# Reading an antibody interface with SH3BGRL

The target is the human adapter protein SH3BGRL: VIRVYIASSSGSTAIKKKQQDVLGFLEANKIGFEEKDIAANEENRKWMRENVPENSRPATGYPLPPQIFNESQYRGDYDAFFEARENNAVYAFLGLTAPPGSKEAEVQAKQQA

The starting binder is an antibody Fv: VH: EVQLVESGAEVKKPGSSVKVSCKASGGPFSDYAISWVRQAPGQGPEWMGGIIPILGIAKYAPKFQGRVTITADDFAGTVYMELSSLRSEDTAMYYCAKDSSGWYEFDYWGKGTTVTVSS VL: QSVLTQPPSVSAAPGQKVTISCSGSSSNIGDDYVSWYQQLPGTAPKLLIYENNKRPSGIPDRFSGSKSGTSATLGITGLQTGDEANYYCGTWDSSLSAYEVFGGGTKLTVL

Co-folded model of the target and the binder:
Amino acid sequence: VIRVYIASSSGSTAIKKKQQDVLGFLEANKIGFEEKDIAANEENRKWMRENVPENSRPATGYPLPPQIFNESQYRGDYDAFFEARENNAVYAFLGLTAPPGSKEAEVQAKQQA
Amino acid sequence: EVQLVESGAEVKKPGSSVKVSCKASGGPFSDYAISWVRQAPGQGPEWMGGIIPILGIAKYAPKFQGRVTITADDFAGTVYMELSSLRSEDTAMYYCAKDSSGWYEFDYWGKGTTVTVSS
Amino acid sequence: QSVLTQPPSVSAAPGQKVTISCSGSSSNIGDDYVSWYQQLPGTAPKLLIYENNKRPSGIPDRFSGSKSGTSATLGITGLQTGDEANYYCGTWDSSLSAYEVFGGGTKLTVL
Repeated sequence: VIRVYIASSSGSTAIKKKQQDVLGFLEANKIGFEEKDIAANEENRKWMRENVPENSRPATGYPLPPQIFNESQYRGDYDAFFEARENNAVYAFLGLTAPPGSKEAEVQAKQQA
Repeated sequence: EVQLVESGAEVKKPGSSVKVSCKASGGPFSDYAISWVRQAPGQGPEWMGGIIPILGIAKYAPKFQGRVTITADDFAGTVYMELSSLRSEDTAMYYCAKDSSGWYEFDYWGKGTTVTVSS
Repeated sequence: QSVLTQPPSVSAAPGQKVTISCSGSSSNIGDDYVSWYQQLPGTAPKLLIYENNKRPSGIPDRFSGSKSGTSATLGITGLQTGDEANYYCGTWDSSLSAYEVFGGGTKLTVL
């Protein structure tokens, strides 16, 4: 299952928008996911800190939501998600198989030619 | 470079409240995780609580739960700590401190401000 | 009484080595990162070690940290008179009311 770490009470408009973009995409494409709220649950924040790879952390700070996992496997942050969406590679980014007939499946089939 | 400046020293009577401010500069305030740590004379530091405004998090040590409130004014770049129902044992140096690692490892400290509680 | 126990004092001559211990439990040191702070007389604490064994920029490599089980250790080699200070460990305690705790401190005297 896809797990998206979010801060429901974030004071940042930018973070709120990024979280909604990720969650909205998953909902629109009927991709199953769980929200993990780091503002309301310290265990979620601790887990996110421990499981975001060190090379994906800011040099002078802490990783910020949204952070995207497939089960316990780290997939990326908002910038990685955005880039995957721009390249029609979101299912691959999530570690999922693209639906037959989708734009992503068509792009992958063309690249194999 | 991060700079943290606490408000001036205070002398208070038992039973009253104190509100200490911490002005933060040297980076986007939205990235700051600020805690308040006090130190009574001859004793070690004692974490009172902290706030991470960008995440909407405020946490308090159990000893201070119900007596301390930590808030932020992002526009003014300032974090406040208010401690109520003051007692003589609240006499201490109060520091604001920034945590860059996200887990209360304080790499920047203010100079501290004294709160004295006496009758 | 702090939940983190440190020896009250240690001493050594210039150029020597010392270690300062910090004993905790499975709900703090055993499960979370340990930090170390130096407090020179009349000053605020200064971060020496974070994430168990990492040094902030500007901290010389003669300061080192390690952690084993529920105990952590600060090592200082090549002691200098300017190292005379109080040293505190800190960690997140994840018991009932998760919060940051500090040790009671160790006074280092350089003789």

The site combines a loop surface, including target S9 to S12, I38 and Y62 to P65, with a charged helical face bearing E42, R45, K46, R49 and E54. The heavy chain (HC) reaches both, while the light chain (LC) meets the charged face. Numbering is sequential along each chain.

All structures and binding changes here come from computer modelling, not from measurement. Each variant is built on and compared with the reference, meaning the best design so far.

## The loop surface and its charged rim

What happens with HC L55Y and LC D31Q/D32E? HC L55 rests against target I38, Y62 and P65, and both LC aspartates form salt bridges with target K46.

Predicted binding is greatly reduced, and the starting design remains the reference. The variant cannot be placed reliably on the target. Tyrosine may crowd the leucine's niche, and the LC changes may disturb the charge pairing, but their effects cannot be separated.

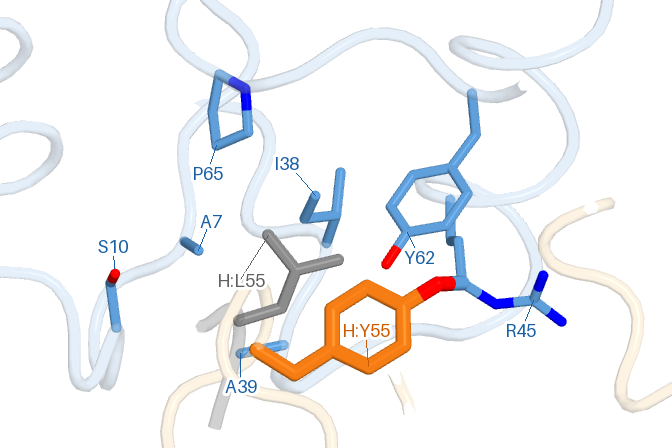
HC L55Y is shown near target I38, Y62 and P65, with the old side chain gray, the new one orange and target residues blue. In every panel, a dashed line is a polar contact in that particular model; the text counts only contacts that most of the models share.

How does HC D99H with LC K54S fare? HC D99 has no lasting target contact, while LC K54 forms a salt bridge with target E54.

This is a much poorer predicted binder, again without a dependable pose. Serine cannot keep the salt bridge, and histidine might distort CDR-H3, so either could be responsible.

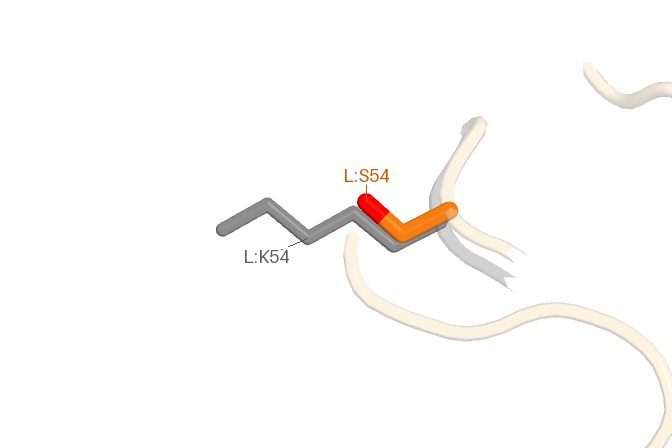
LC K54S is shown with the old binder laid onto the new pose and no target residue near enough to draw.

What does HC D31N/I52M/A58T do? HC D31 has a backbone hydrogen bond with target Y62, HC I52 leans on the same tyrosine, and HC A58 makes no regular contact.

Predicted binding is improved, and all three substitutions enter the reference. HC N31 lies against target G61 and L64 and hydrogen-bonds to the Y62 backbone. HC M52 reaches target R45 as well as Y62, while HC T58 stays uninvolved. A neutral amide and a flexible methionine may fit this loop more closely, though neither is tested alone.

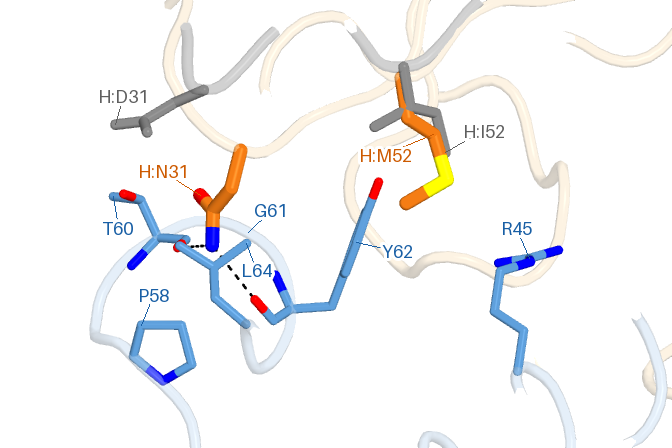
HC D31N/I52M is shown with target R45, G61, Y62 and L64.

Does LC E51D change anything? In the current reference, this glutamate has no stable partner on the target.

Predicted binding is essentially unchanged, so the reference stays. The shorter aspartate forms a salt bridge with target R49, but HC G102 loses its backbone hydrogen bond to that arginine. The gains and losses may cancel.

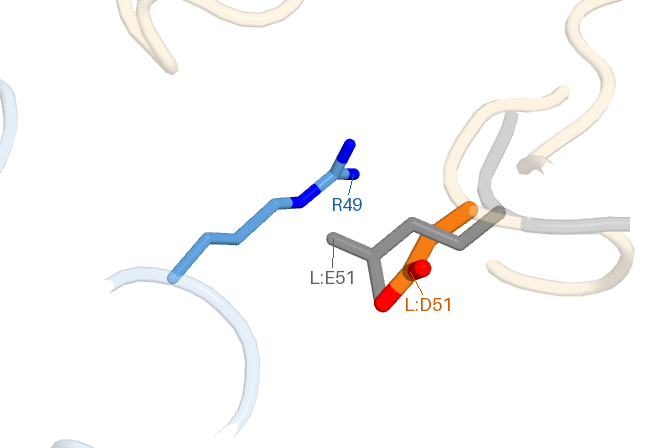
LC E51D is shown beside target R49.

## Around target Y62 and R45

What follows from HC A33G? The alanine only grazes target Y62.

The variant is a better predicted binder and becomes the reference. Glycine also just brushes Y62, but HC I54 now settles against target I15, Y62 and L64, while CDR-H3 gives up some contacts. The benefit is probably indirect and may depend on the surrounding sequence.

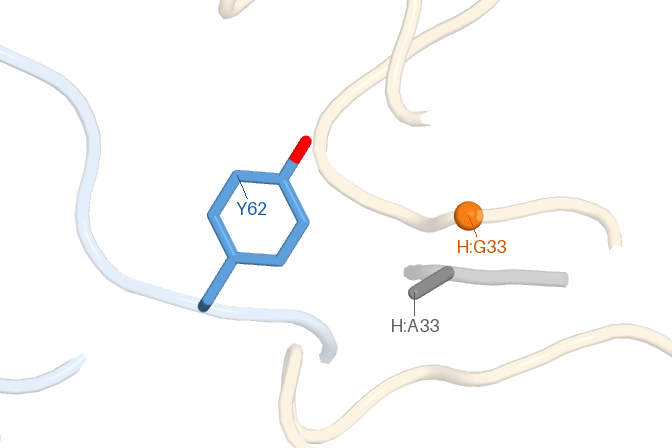
HC A33G is shown beside target Y62.

How does HC G102L compare? The glycine's backbone hydrogen-bonds to target R45.

Predicted binding is reduced, and glycine stays. Leucine presses against target R45, R49 and Y62, but HC I54 loses contact with target Y62 and L64, and LC Y33 with target R49. The added bulk seems to win its contacts at the expense of other residues.

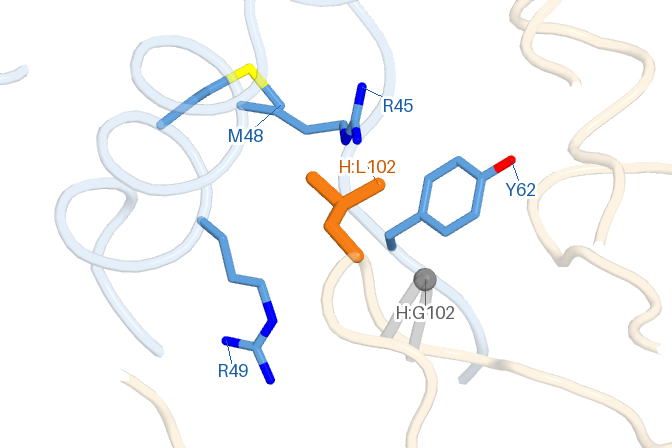
HC G102L is shown among target R45, M48, R49 and Y62.

## The charged helical face

What comes of pairing HC S35H with LC K54R? The serine has no consistent target contact, and the lysine pairs with target E54.

Predicted binding is sharply reduced, and the pair is set aside. LC R54 keeps the salt bridge and also lies against target E54. HC H35 does not engage the target, yet HC N31 loses contacts with target T60, G61 and Y62. The larger histidine may displace CDR-H1 in this setting, although the variant does not isolate it.

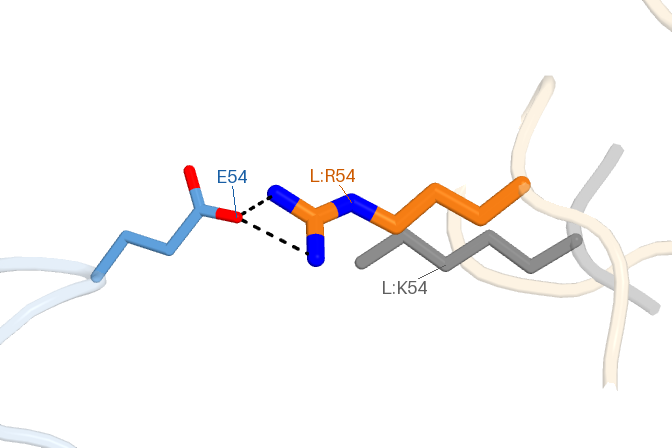
LC K54R is shown beside target E54.

What about LC K54R/S94R? LC K54 bridges to target E54, while LC S94 has no regular partner.

This is probably a poorer predicted binder, and the reference holds. LC R54 preserves the bridge. LC R94 pairs with target E42 and touches K46, but sits near the positive charges of target R45, K46 and R49. Repulsion may outweigh the new salt bridge.

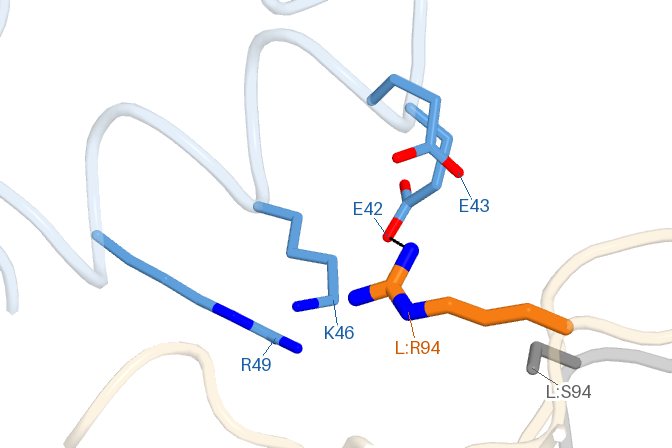
LC S94R is shown with target E42, E43, K46 and R49.

And how does LC E51D/K54R/S94R behave? Of the three old residues, only LC K54 holds a steady contact, its bridge to target E54.

Predicted binding is improved, and all three are carried forward. LC D51 and HC E105 form salt bridges with target R49, HC S101 hydrogen-bonds to it, and LC Y33 hydrogen-bonds to target E50. LC R54 pairs with target E54, while LC R94 remains near target K46 without the E42 bridge.

Only LC E51D distinguishes this variant from the previous one, yet alone it makes no clear difference. The substitutions appear to cooperate, perhaps by organizing polar partners around target R49.

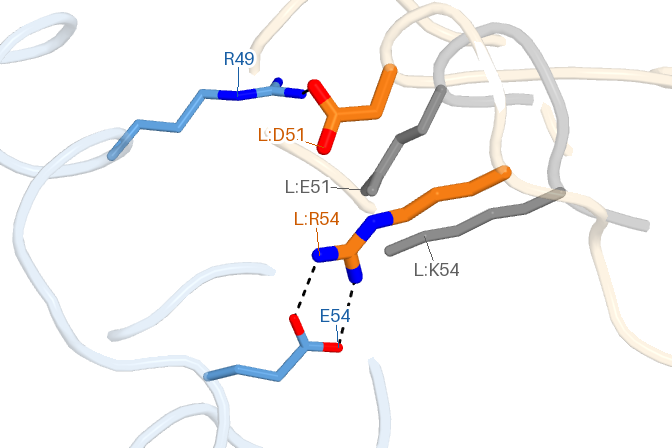
LC E51D/K54R is shown with target R49 and E54.

## In and behind the contact loops

What is the effect of HC G33A/S35H with LC A98G? HC G33 skims target Y62, LC A98 skims target E42, and HC S35 has no lasting contact.

Predicted binding is about unchanged, and the reference is kept. HC A33 still only skims Y62, and neither other new residue engages the target. CDR-H2 trades contacts, apparently evenly: HC L55 gains target A7 and S10 but loses I38, while HC I54 loses target G11 and Y62. HC H35 is thus tolerated in this combination.

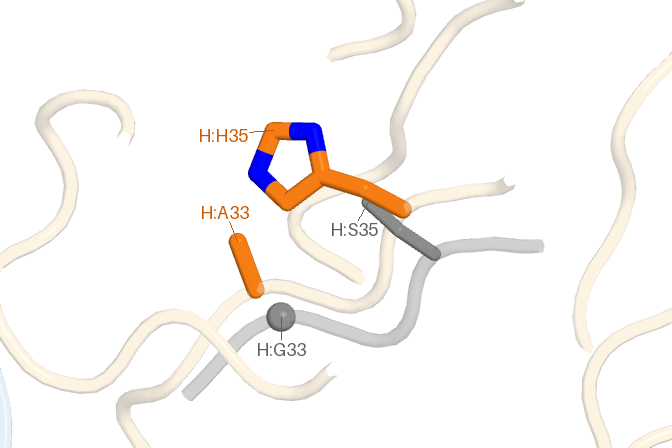
HC G33A/S35H is shown with no target residue close enough to draw.

How does HC G33A/S35H/S101E turn out? HC G33 and S35 have little or no target contact, whereas HC S101 hydrogen-bonds to target R49.

It is a far poorer predicted binder and is not kept. Glutamate might be expected to pair with the arginine, but it lies against target G61 instead, and the hydrogen bond disappears. HC I54 also loses contacts. Since the previous variant tolerates HC G33A/S35H, HC S101E is the likeliest cause, perhaps because glutamate is too long for the serine's place.

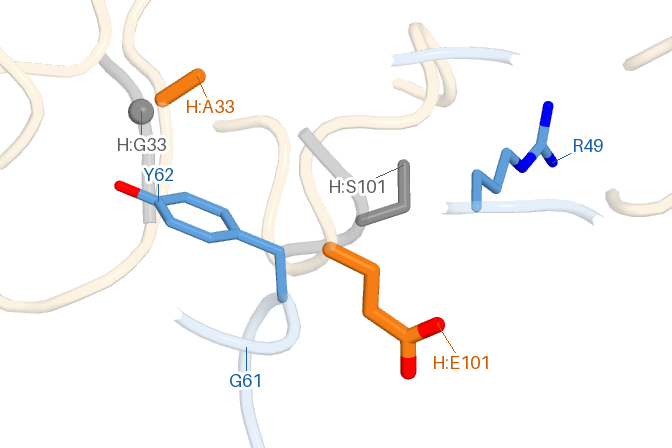
HC G33A/S101E is shown with target R49, G61 and Y62.

What if HC G33A/S35H comes with LC G90A? Apart from HC G33 brushing target Y62, none of the old residues regularly meets the target.

Predicted binding is effectively unchanged, leaving the reference in place. The new side chains add no contacts, and CDR-H2 again exchanges some HC I54 contacts for HC M52 and L55 contacts. There seems to be room for a methyl group at LC position 90.

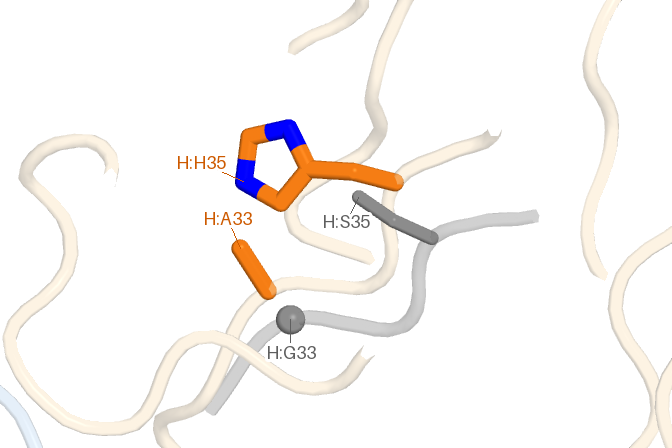
HC G33A/S35H is shown in this variant, with no target residue within drawing range.

What does HC G33A do alone? It restores the starting alanine where glycine lightly touches target Y62.

Predicted binding is about unchanged, so glycine remains. Alanine touches Y62 just as lightly. HC M52 gains target R45 and HC L55 gains target A7 and S10, while HC I54 loses target G11, Y62 and L64. This substitution is therefore enough to produce the CDR-H2 exchange, and glycine's earlier advantage appears to depend on context.

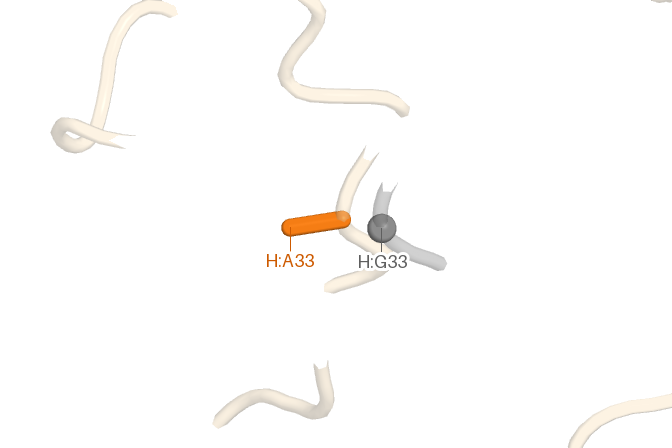
HC G33A is shown without target residues, as none lies close enough.

Where does HC G33A/G50S lead? HC G33 grazes target Y62, and HC G50 has no persistent contact.

Predicted binding is again essentially unchanged, and neither substitution is adopted. HC S50 finds no target partner, and the contact shifts match those of HC G33A alone, suggesting that the small serine is simply accommodated.

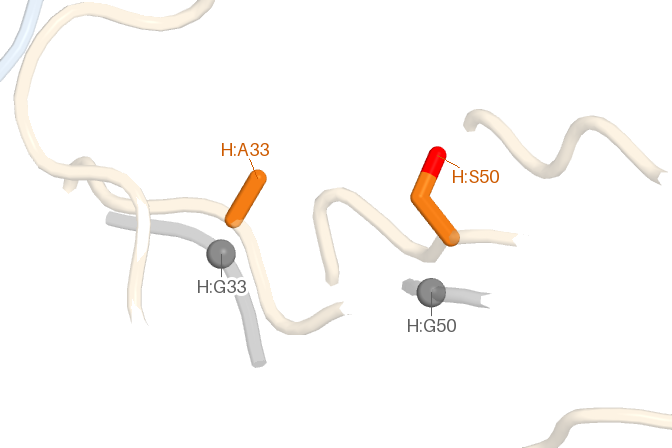
HC G33A/G50S is shown with no target residue near enough to include.

## The whole interface

The best design carries HC D31N/A33G/I52M/A58T and LC E51D/K54R/S94R. It is a far better predicted binder than the start, with a confidently modelled interface.

Its sequence is: VH: EVQLVESGAEVKKPGSSVKVSCKASGGPFSNYGISWVRQAPGQGPEWMGGIMPILGITKYAPKFQGRVTITADDFAGTVYMELSSLRSEDTAMYYCAKDSSGWYEFDYWGKGTTVTVSS VL: QSVLTQPPSVSAAPGQKVTISCSGSSSNIGDDYVSWYQQLPGTAPKLLIYDNNRRPSGIPDRFSGSKSGTSATLGITGLQTGDEANYYCGTWDRSLSAYEVFGGGTKLTVL

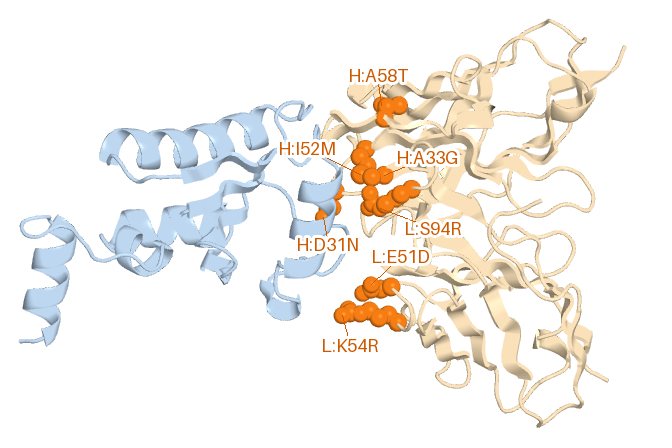
The final complex is shown with the target pale blue, the binder pale orange and side chains that differ from the start as orange spheres.

On the loop surface, the predictions favor hydrophobic side chains at HC M52, I54 and L55 around target Y62, with HC I57 against target A39 and R45. The amide-bearing HC N31 and the backbone of HC S100 supply hydrogen bonds to the target's main chain.

On the helical face, they favor aromatic packing from HC W103 and LC Y33 and W92, along with well-placed charges. HC K59 pairs with target E42, and LC R54 with target E54. Target R49 is met by acidic LC D51 and HC E105 and by the small hydroxyl of HC S101.

The predictions argue against bulk at HC 102 and probably against glutamate at HC 101. Tyrosine at HC 55, replacing the LC D31/D32 pair and removing the positive charge at LC 54 are also suspect, though each is seen only alongside other substitutions. Near the target's basic cluster, charge changes are best judged in combination, since a new salt bridge alone does not ensure better predicted binding.